Our target was a zinc metalloprotease from Roseburia, possibly just one domain of it: MDGRCEDFSYQVIYKKVRHMTIRVTAAAQVIVTAPYGYPKETVRGFVEAKSDWIRKHLAQMQEKQTIVLSELSFGEDEERQLRALVDACFPAFADYRIPEPELRFRKMKSRWGSCNKARASITLNQALCAVPAECRTYVVVHELAHLVEANHSAAFYRVVETVLPKYKEYEKRLKGYALQNEK

And here is the nanobody we started from: QVQLVESGGGLVQAGGSLTLSCVASGRTRIIMSMGWFRQAPGKEREFVAAINKVLGSTNYADSVKGRFTISRDDAKNTVYLQMNSLKPEETAVYYCAASRVISTDLEEEDYDYWGQGTQVTVSS

Folding the sequences together gives this model.
Amino acid sequence: MDGRCEDFSYQVIYKKVRHMTIRVTAAAQVIVTAPYGYPKETVRGFVEAKSDWIRKHLAQMQEKQTIVLSELSFGEDEERQLRALVDACFPAFADYRIPEPELRFRKMKSRWGSCNKARASITLNQALCAVPAECRTYVVVHELAHLVEANHSAAFYRVVETVLPKYKEYEKRLKGYALQNEK
Amino acid sequence: QVQLVESGGGLVQAGGSLTLSCVASGRTRIIMSMGWFRQAPGKEREFVAAINKVLGSTNYADSVKGRFTISRDDAKNTVYLQMNSLKPEETAVYYCAASRVISTDLEEEDYDYWGQGTQVTVSS
Repeated sequence: MDGRCEDFSYQVIYKKVRHMTIRVTAAAQVIVTAPYGYPKETVRGFVEAKSDWIRKHLAQMQEKQTIVLSELSFGEDEERQLRALVDACFPAFADYRIPEPELRFRKMKSRWGSCNKARASITLNQALCAVPAECRTYVVVHELAHLVEANHSAAFYRVVETVLPKYKEYEKRLKGYALQNEK
Repeated sequence: QVQLVESGGGLVQAGGSLTLSCVASGRTRIIMSMGWFRQAPGKEREFVAAINKVLGSTNYADSVKGRFTISRDDAKNTVYLQMNSLKPEETAVYYCAASRVISTDLEEEDYDYWGQGTQVTVSS
């Protein structure tokens, strides 16, 4: 642990990046990524300037509903449910002429899904079967949209919004869930 | 490239019931939601009900809640509107519409495909 504000600790990770960033993890850890060579005082000042934002997000982690990955039941029925959802959403992208994706289903601690555009491959978190259908649908649409726009640009979100106009509501609900390997 | 055909319209007495059907053909896989609109003589076309293919959710105009039910038969590519307790002011041409957008809260302009309409006449 590389630093402390009044009521929380934070870790500093130095990387080859242009900007300092802060994230609050599902485990309520505050992680600061800083460019190589930044003084500790500069990093501390940045954290202090963002401290209200940090405190708000730490409090939100305490309100989250936790999904314990080791306790998930995922079998043929759950896989069929997720495949059917992808099949139902895929035609909404007809005008973009995206390829039909290959699907994988994994337990993942840090994300709900991922997409490899070059391989036309989408990985969906098995935990999606434990969230509301609206949240599950948002993740599927999000990953399908990556077959159109690889990056989370304004263009990417326009694709998502075109297909699923209420996506912000569903994204907000999804952020109310935390993923853990074990209790 | 999607065709919508309504049926089931006709004459019915006030308080009666009627079921409308809308059959979709062509590129039906791209349809994400379907709905019903109606246009009474001399009035603007208005929303009646919609159903979402992906989420199964429904939306109804306030004037028809509790009396009308929208439903789907995916095997037949058909949407139904069950209309109960019909009132004379519900006399109108009823139109089926379909959208490529996953939502039931769409504006009329957001529906990509329209049927020709079916007449419903409710007599007193």

Residues are numbered straight along each chain, with no antibody scheme. The site spanned several target helices and a loop running from Leu164 to Lys166. From the binder's CDR1, Arg29 and Met32 lay against target Pro91, with Met32 also reaching Ala92. From CDR2, Val54 met Ala88, and Leu55 rested on Ala133, Glu134 and Thr137. In CDR3, binder residues 101 to 103 followed the target from Val163 to Pro165, flanked by salt bridges from binder Arg100 to target Asp95 and from binder Asp105 to target Lys166.

All the structures and binding effects you will meet here were inferred by computation, and none was observed. Each mutant was compared with its parent, meaning the best design up to that point.

We checked L55H+R100F+D105N in silico, and it looked like a major downgrade. The mutant could not be placed reliably on the target, so we can only reason from what it gave up. Phenylalanine and asparagine removed the binder's charges from the salt bridges to Asp95 and Lys166, while histidine put a polar ring where leucine had rested near Ala133. Any of these could have been responsible.

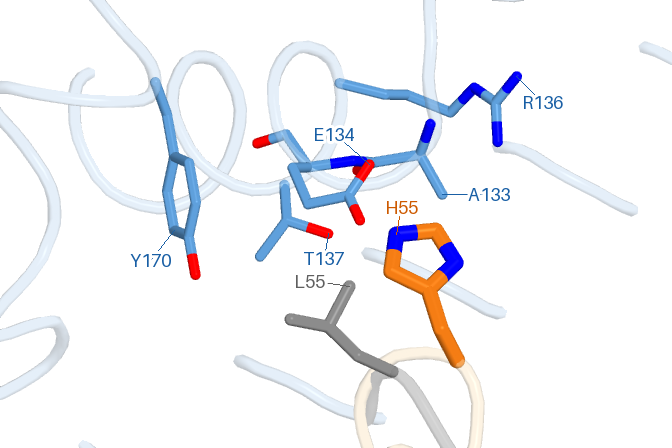
L55H laid onto the parent's pose near target Ala133, Glu134 and Thr137, with the old side chain gray, the new one orange and target residues blue. Only one of the repeated predictions is pictured each time, with dashes for its possible hydrogen bonds; only those that persist from model to model count as bonds in the text.

The bottom line on V101I was improved predicted binding. This CDR3 residue sat against target Pro165 both before and after. Isoleucine keeps valine's branched shape and adds a carbon, which may have covered the nonpolar proline ring better. Yet binder Val54 eased away from Ala88 and Asp105 lost its salt bridge to Lys166, so the contacts alone did not explain the gain. This mutant became the parent.

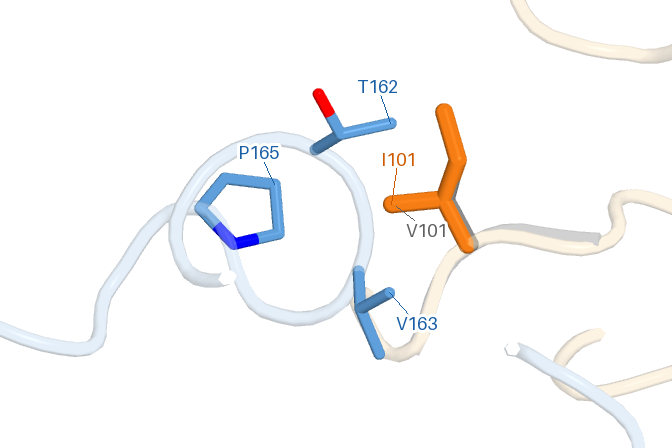
V101I beside target Thr162, Val163 and Pro165.

Next came D105T, a predicted regression from that parent. Binder Asp105 now only grazed target Lys166, and threonine did the same. Perhaps the negative charge had still offered some attraction at a distance, but no change in contact accounted for the result.

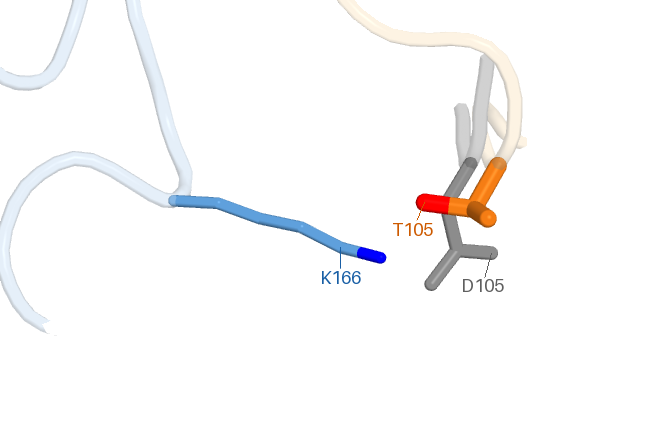
D105T with target Lys166.

According to the structural model, R100Y sharply decreased binding, and no dependable pose emerged. The binder's arginine had paired its long, positively charged side chain with target Asp95. Tyrosine can donate a hydrogen bond but cannot supply that charge. Since this substitution came alone, it pointed directly to the importance of Arg100.

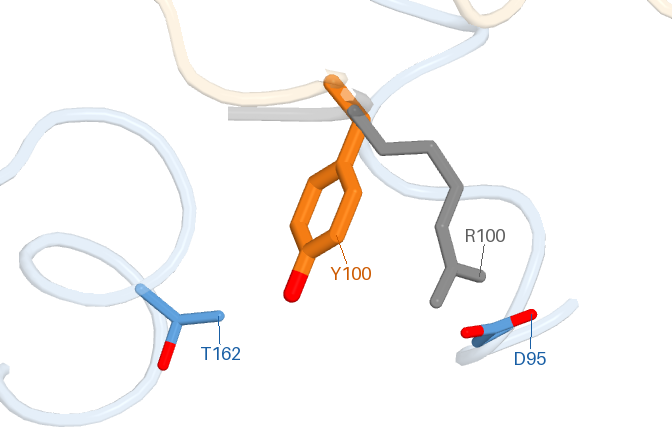
R100Y near target Asp95 and Thr162.

The binder with R29S+S103D+D105T was expected to bind less avidly than the parent. Ser29 still touched target Pro91, though with a much shorter side chain, and Thr105 still only brushed Lys166. At binder position 103, serine had simply rested on Pro165. Aspartate kept that contact, reached Lys166, and hydrogen-bonded to the Lys166 backbone and to Tyr170. Binder Val54 also returned to Ala88. Notice that these added contacts did not make a better design overall. Shortening Arg29, or losing the charge at 105, may have outweighed them.

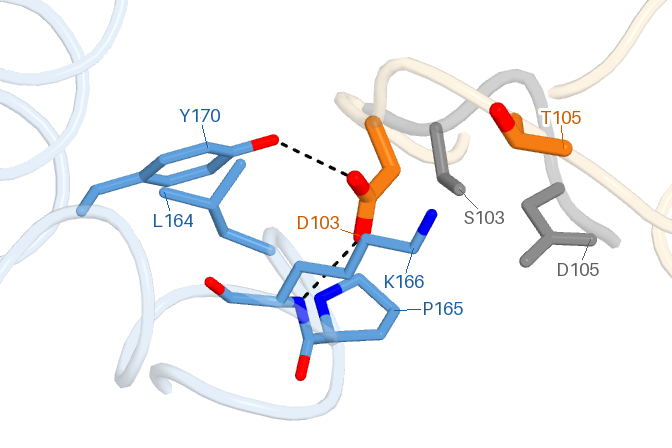
S103D and D105T against target Leu164, Pro165, Lys166 and Tyr170.

Run through the calculation, V54W+I101V+I102W looked like a steep downgrade, with no trustworthy placement. Binder Ile102 had nestled against target Val163 and Leu164, making a backbone-to-backbone hydrogen bond with Val163. Binder Val54 had hovered near Leu85, Ala88, Cys89 and Thr137. Tryptophan may have been too bulky at either place. Returning to Val101 undid the earlier gain, but the starting design had docked with that valine, so I would suspect the tryptophans first.

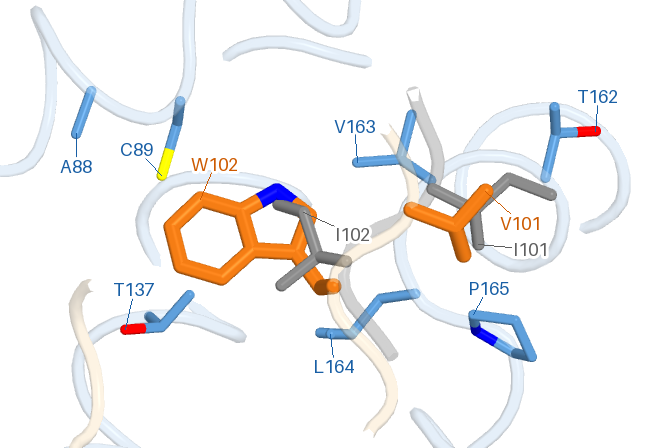
I102W and I101V among target Ala88, Cys89, Val163, Leu164 and Pro165.

For R100L, the verdict was far poorer predicted binding. Again the model found no convincing pose once the binder lost its arginine partner for Asp95. Leucine is nonpolar and offers a carboxylate neither charge nor a hydrogen bond. With an aromatic and an aliphatic replacement both faring so badly, the salt bridge was the likely explanation.

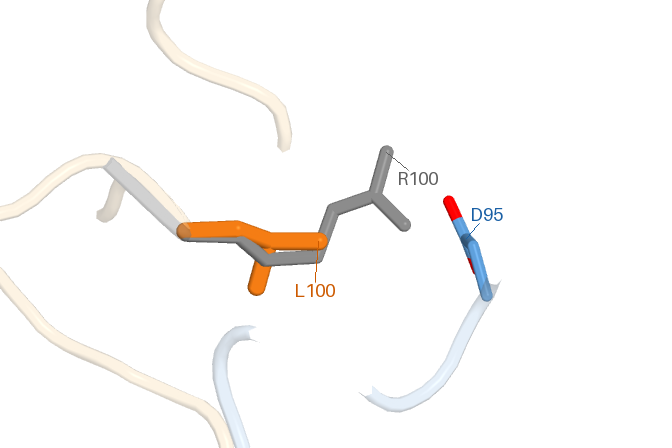
R100L laid onto the parent's pose beside target Asp95.

Then we had R29Y+L55R+I102M, computed to be a large step back from the parent. Its position on the target was left uncertain. Tyrosine replaced the binder arginine lying on Pro91, arginine brought charge to leucine's spot by Ala133, and flexible methionine replaced the branched isoleucine against Val163 and Leu164. You might have hoped that Arg55 would pair with target Glu134, but we had no evidence that it did, nor any way to divide the blame.

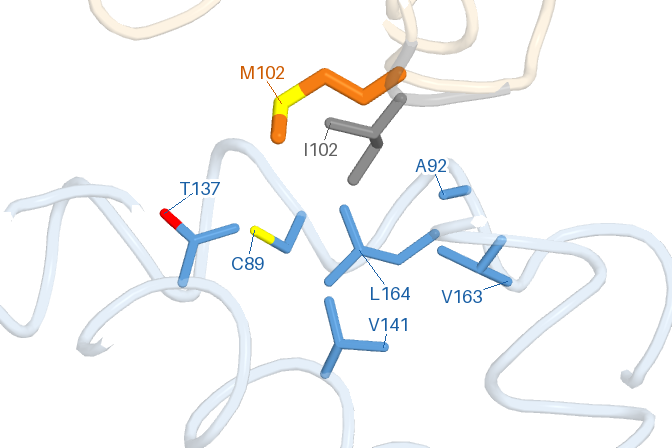
I102M laid onto the parent's pose among target Cys89, Ala92, Val141, Val163 and Leu164.

The model had R29T+L55V+R100I greatly reducing binding, and could not settle on a pose. Threonine and valine shortened the binder side chains facing Pro91 and the Ala133 patch, while isoleucine removed the charge facing Asp95. Given the single substitutions at 100, losing that arginine was probably enough, so this told us little about the other positions.

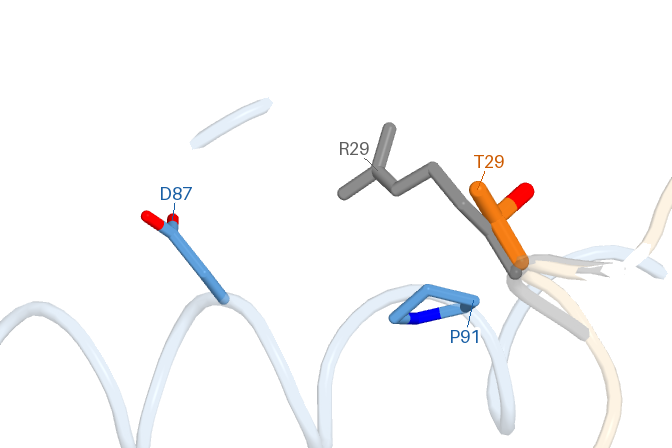
R29T laid onto the parent's pose near target Asp87 and Pro91.

With R27M, the binder was expected to hold the target about as avidly as the parent. Arg27, in CDR1, had only skimmed target Ala94, and methionine made no lasting contact. In this pose there was apparently little to lose or gain. The parent stayed, arginine included.

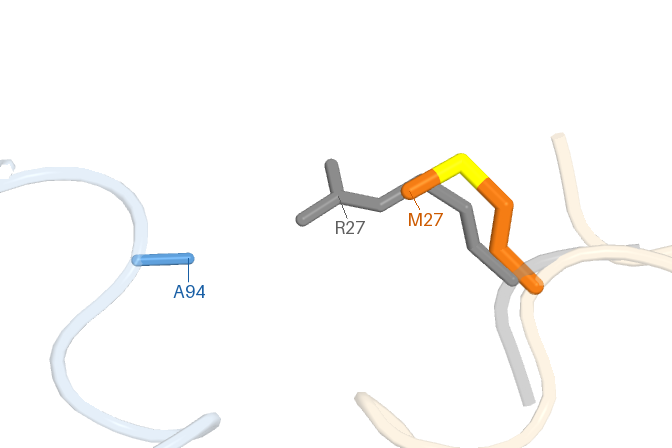
R27M near target Ala94.

We checked S33N+S103D+D105T in silico, and it looked like a major upgrade. Binder position 33, in CDR1, had no stable target contact as either serine or asparagine. Asp103 moved from serine's place on Pro165 to lie against Leu164, Lys166 and Tyr170, hydrogen-bonding to the Lys166 backbone and to Tyr170. A carboxylate is well suited to accepting such bonds, especially beside a lysine. Thr105, where aspartate had made only a glancing contact, formed a backbone hydrogen bond to Lys166.

Elsewhere, binder Arg27 gained a salt bridge to Asp95, Val54 regained Ala88, and Ile102 reached Cys89, while Leu55 left Thr137. Now recall that the same substitutions at 103 and 105 had lost ground when accompanied by R29S. Keeping Arg29 may have made the difference, or Asn33 may have reshaped the loops indirectly; the comparison could not separate these. All three substitutions went forward in the new parent.

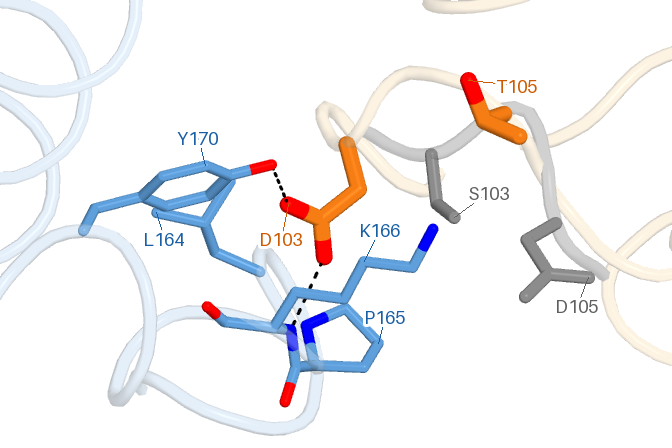
S103D and D105T with target Leu164, Pro165, Lys166 and Tyr170.

The bottom line on L55N was much poorer predicted binding. Binder Leu55 had been resting on target Ala133, and asparagine held no steady contact at all. The two are similar in size, but a polar amide is a poor partner for alanine's methyl group. This modest nonpolar contact seemed to matter more than its appearance suggested.

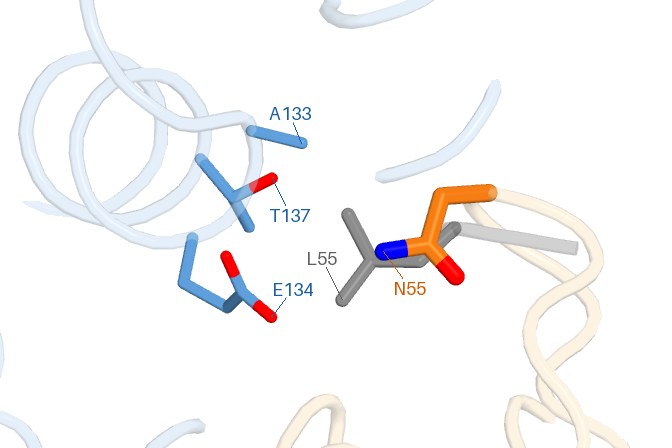
L55N near target Ala133, Glu134 and Thr137.

Next, R27G+I102V+T105V was a large predicted regression from the parent. Glycine at binder position 27 forfeited the salt bridge to Asp95. Val102 kept the backbone bond to Val163 and its contacts with Val163 and Leu164, but no longer reached Cys89 and Ala92 as isoleucine had. Val105 preserved the backbone bond to Lys166, which needs no side-chain hydroxyl. The lost charge and the underfilled hydrophobic pocket were plausible causes, though neither was isolated here.

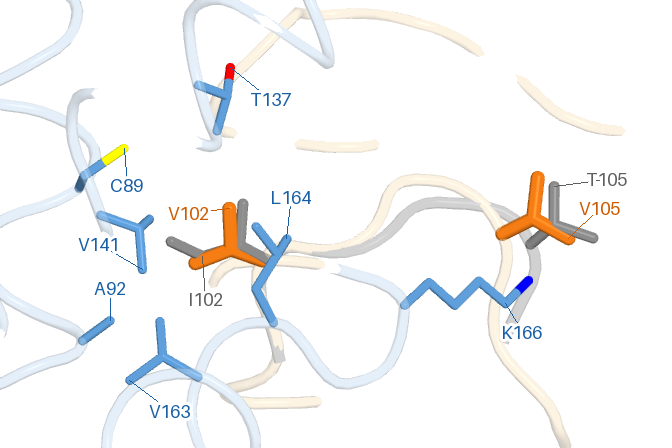
I102V and T105V with target Cys89, Ala92, Val163, Leu164 and Lys166.

According to the model, R100I+I101T+D103F decreased binding drastically, leaving no reliable complex to inspect. In the binder's CDR3, it removed the charge facing Asp95, put a hydroxyl where isoleucine had covered Pro165, and replaced the carboxylate bonded to Tyr170 and the Lys166 backbone with a ring unable to make those bonds. The loss of Arg100 might have sufficed by itself.

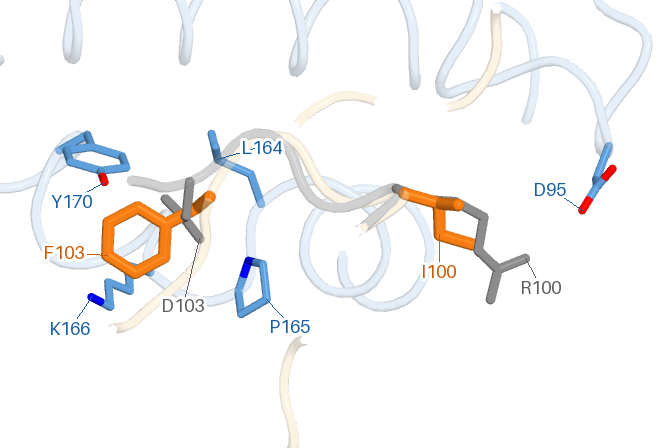
D103F and R100I laid onto the parent's pose near target Asp95, Lys166 and Tyr170.

The binder carrying R27P was predicted to bind less avidly than the parent. Proline lost the salt bridge to target Asp95 and made no persistent contact of its own. Over in CDR3, Thr105 lost its backbone bond to Lys166, while Thr104 gained a hydrogen bond to that lysine. Why did position 27 matter now, when methionine had been neutral? Probably because the arginine had since found a partner, although proline's rigid backbone could also have disturbed CDR1.

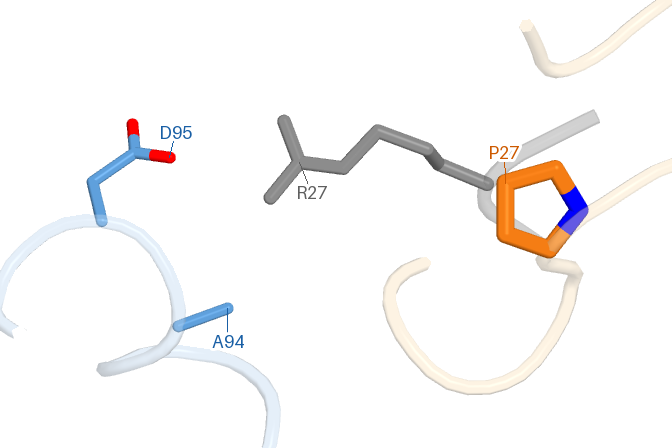
R27P near target Ala94 and Asp95.

Checked computationally, V54Y+I102M+D103Y looked like a severe downgrade, with no credible pose. Tyrosines replaced the binder's compact valine against Ala88 and the aspartate bonded to Lys166 and Tyr170. Methionine changed the shape of the side chain fitted among Cys89, Ala92, Val163 and Leu164. Crowding and lost hydrogen bonds were reasonable suspects, but we could not single out a substitution.

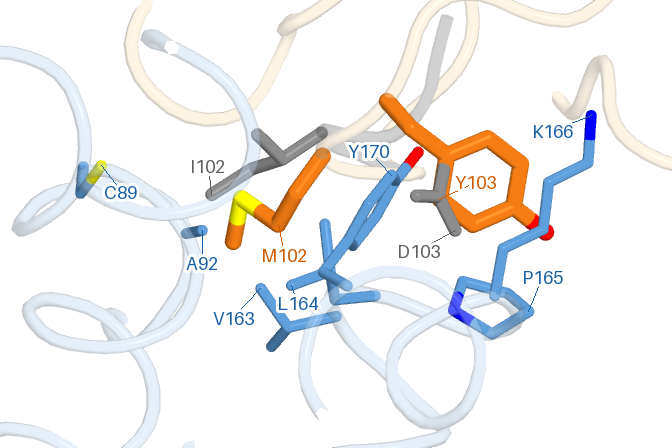
I102M and D103Y laid onto the parent's pose among target Cys89, Ala92, Val163, Leu164, Lys166 and Tyr170.

So the best design overall carried S33N+V101I+S103D+D105T. It was predicted to bind far better than the start, with moderate confidence in the modelled interface. Here is its sequence: QVQLVESGGGLVQAGGSLTLSCVASGRTRIIMNMGWFRQAPGKEREFVAAINKVLGSTNYADSVKGRFTISRDDAKNTVYLQMNSLKPEETAVYYCAASRIIDTTLEEEDYDYWGQGTQVTVSS

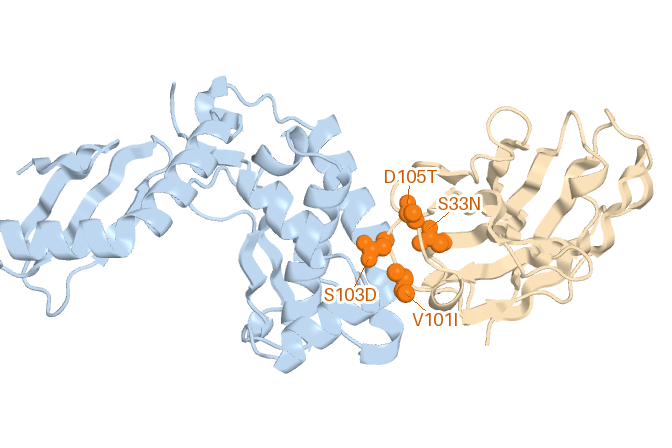
The whole final complex, with the target pale blue, the binder pale orange and side chains that differ from the start as orange spheres.

What, then, did this target want? The predictions favored positive charge facing target Asp95, above all from binder Arg100, with Arg27 helping once it was within reach. They favored nonpolar side chains at binder positions 55 and 101: leucine against Ala133 and isoleucine against Pro165. The best design also kept Ile102 in the pocket lined by Cys89, Ala92, Val163 and Leu164, with Arg29 and Met32 on Pro91 and Val54 on Ala88, though none of these was tested alone.

Along the target's loop, the predictions favored Asp103 bonding to Tyr170 and the Lys166 backbone, with backbone bonds from binder Thr104 and Thr105 to Lys166. But Asp103 and Thr105 paid off only together with Asn33 and a retained Arg29, so I would carry them as a set. The predictions argued against uncharged replacements for Arg100, a polar residue at 55 and proline at 27. More tentatively, since the evidence came from combinations, they discouraged large aromatics at 54, 102 and 103, and any shortening or reshaping of Ile102.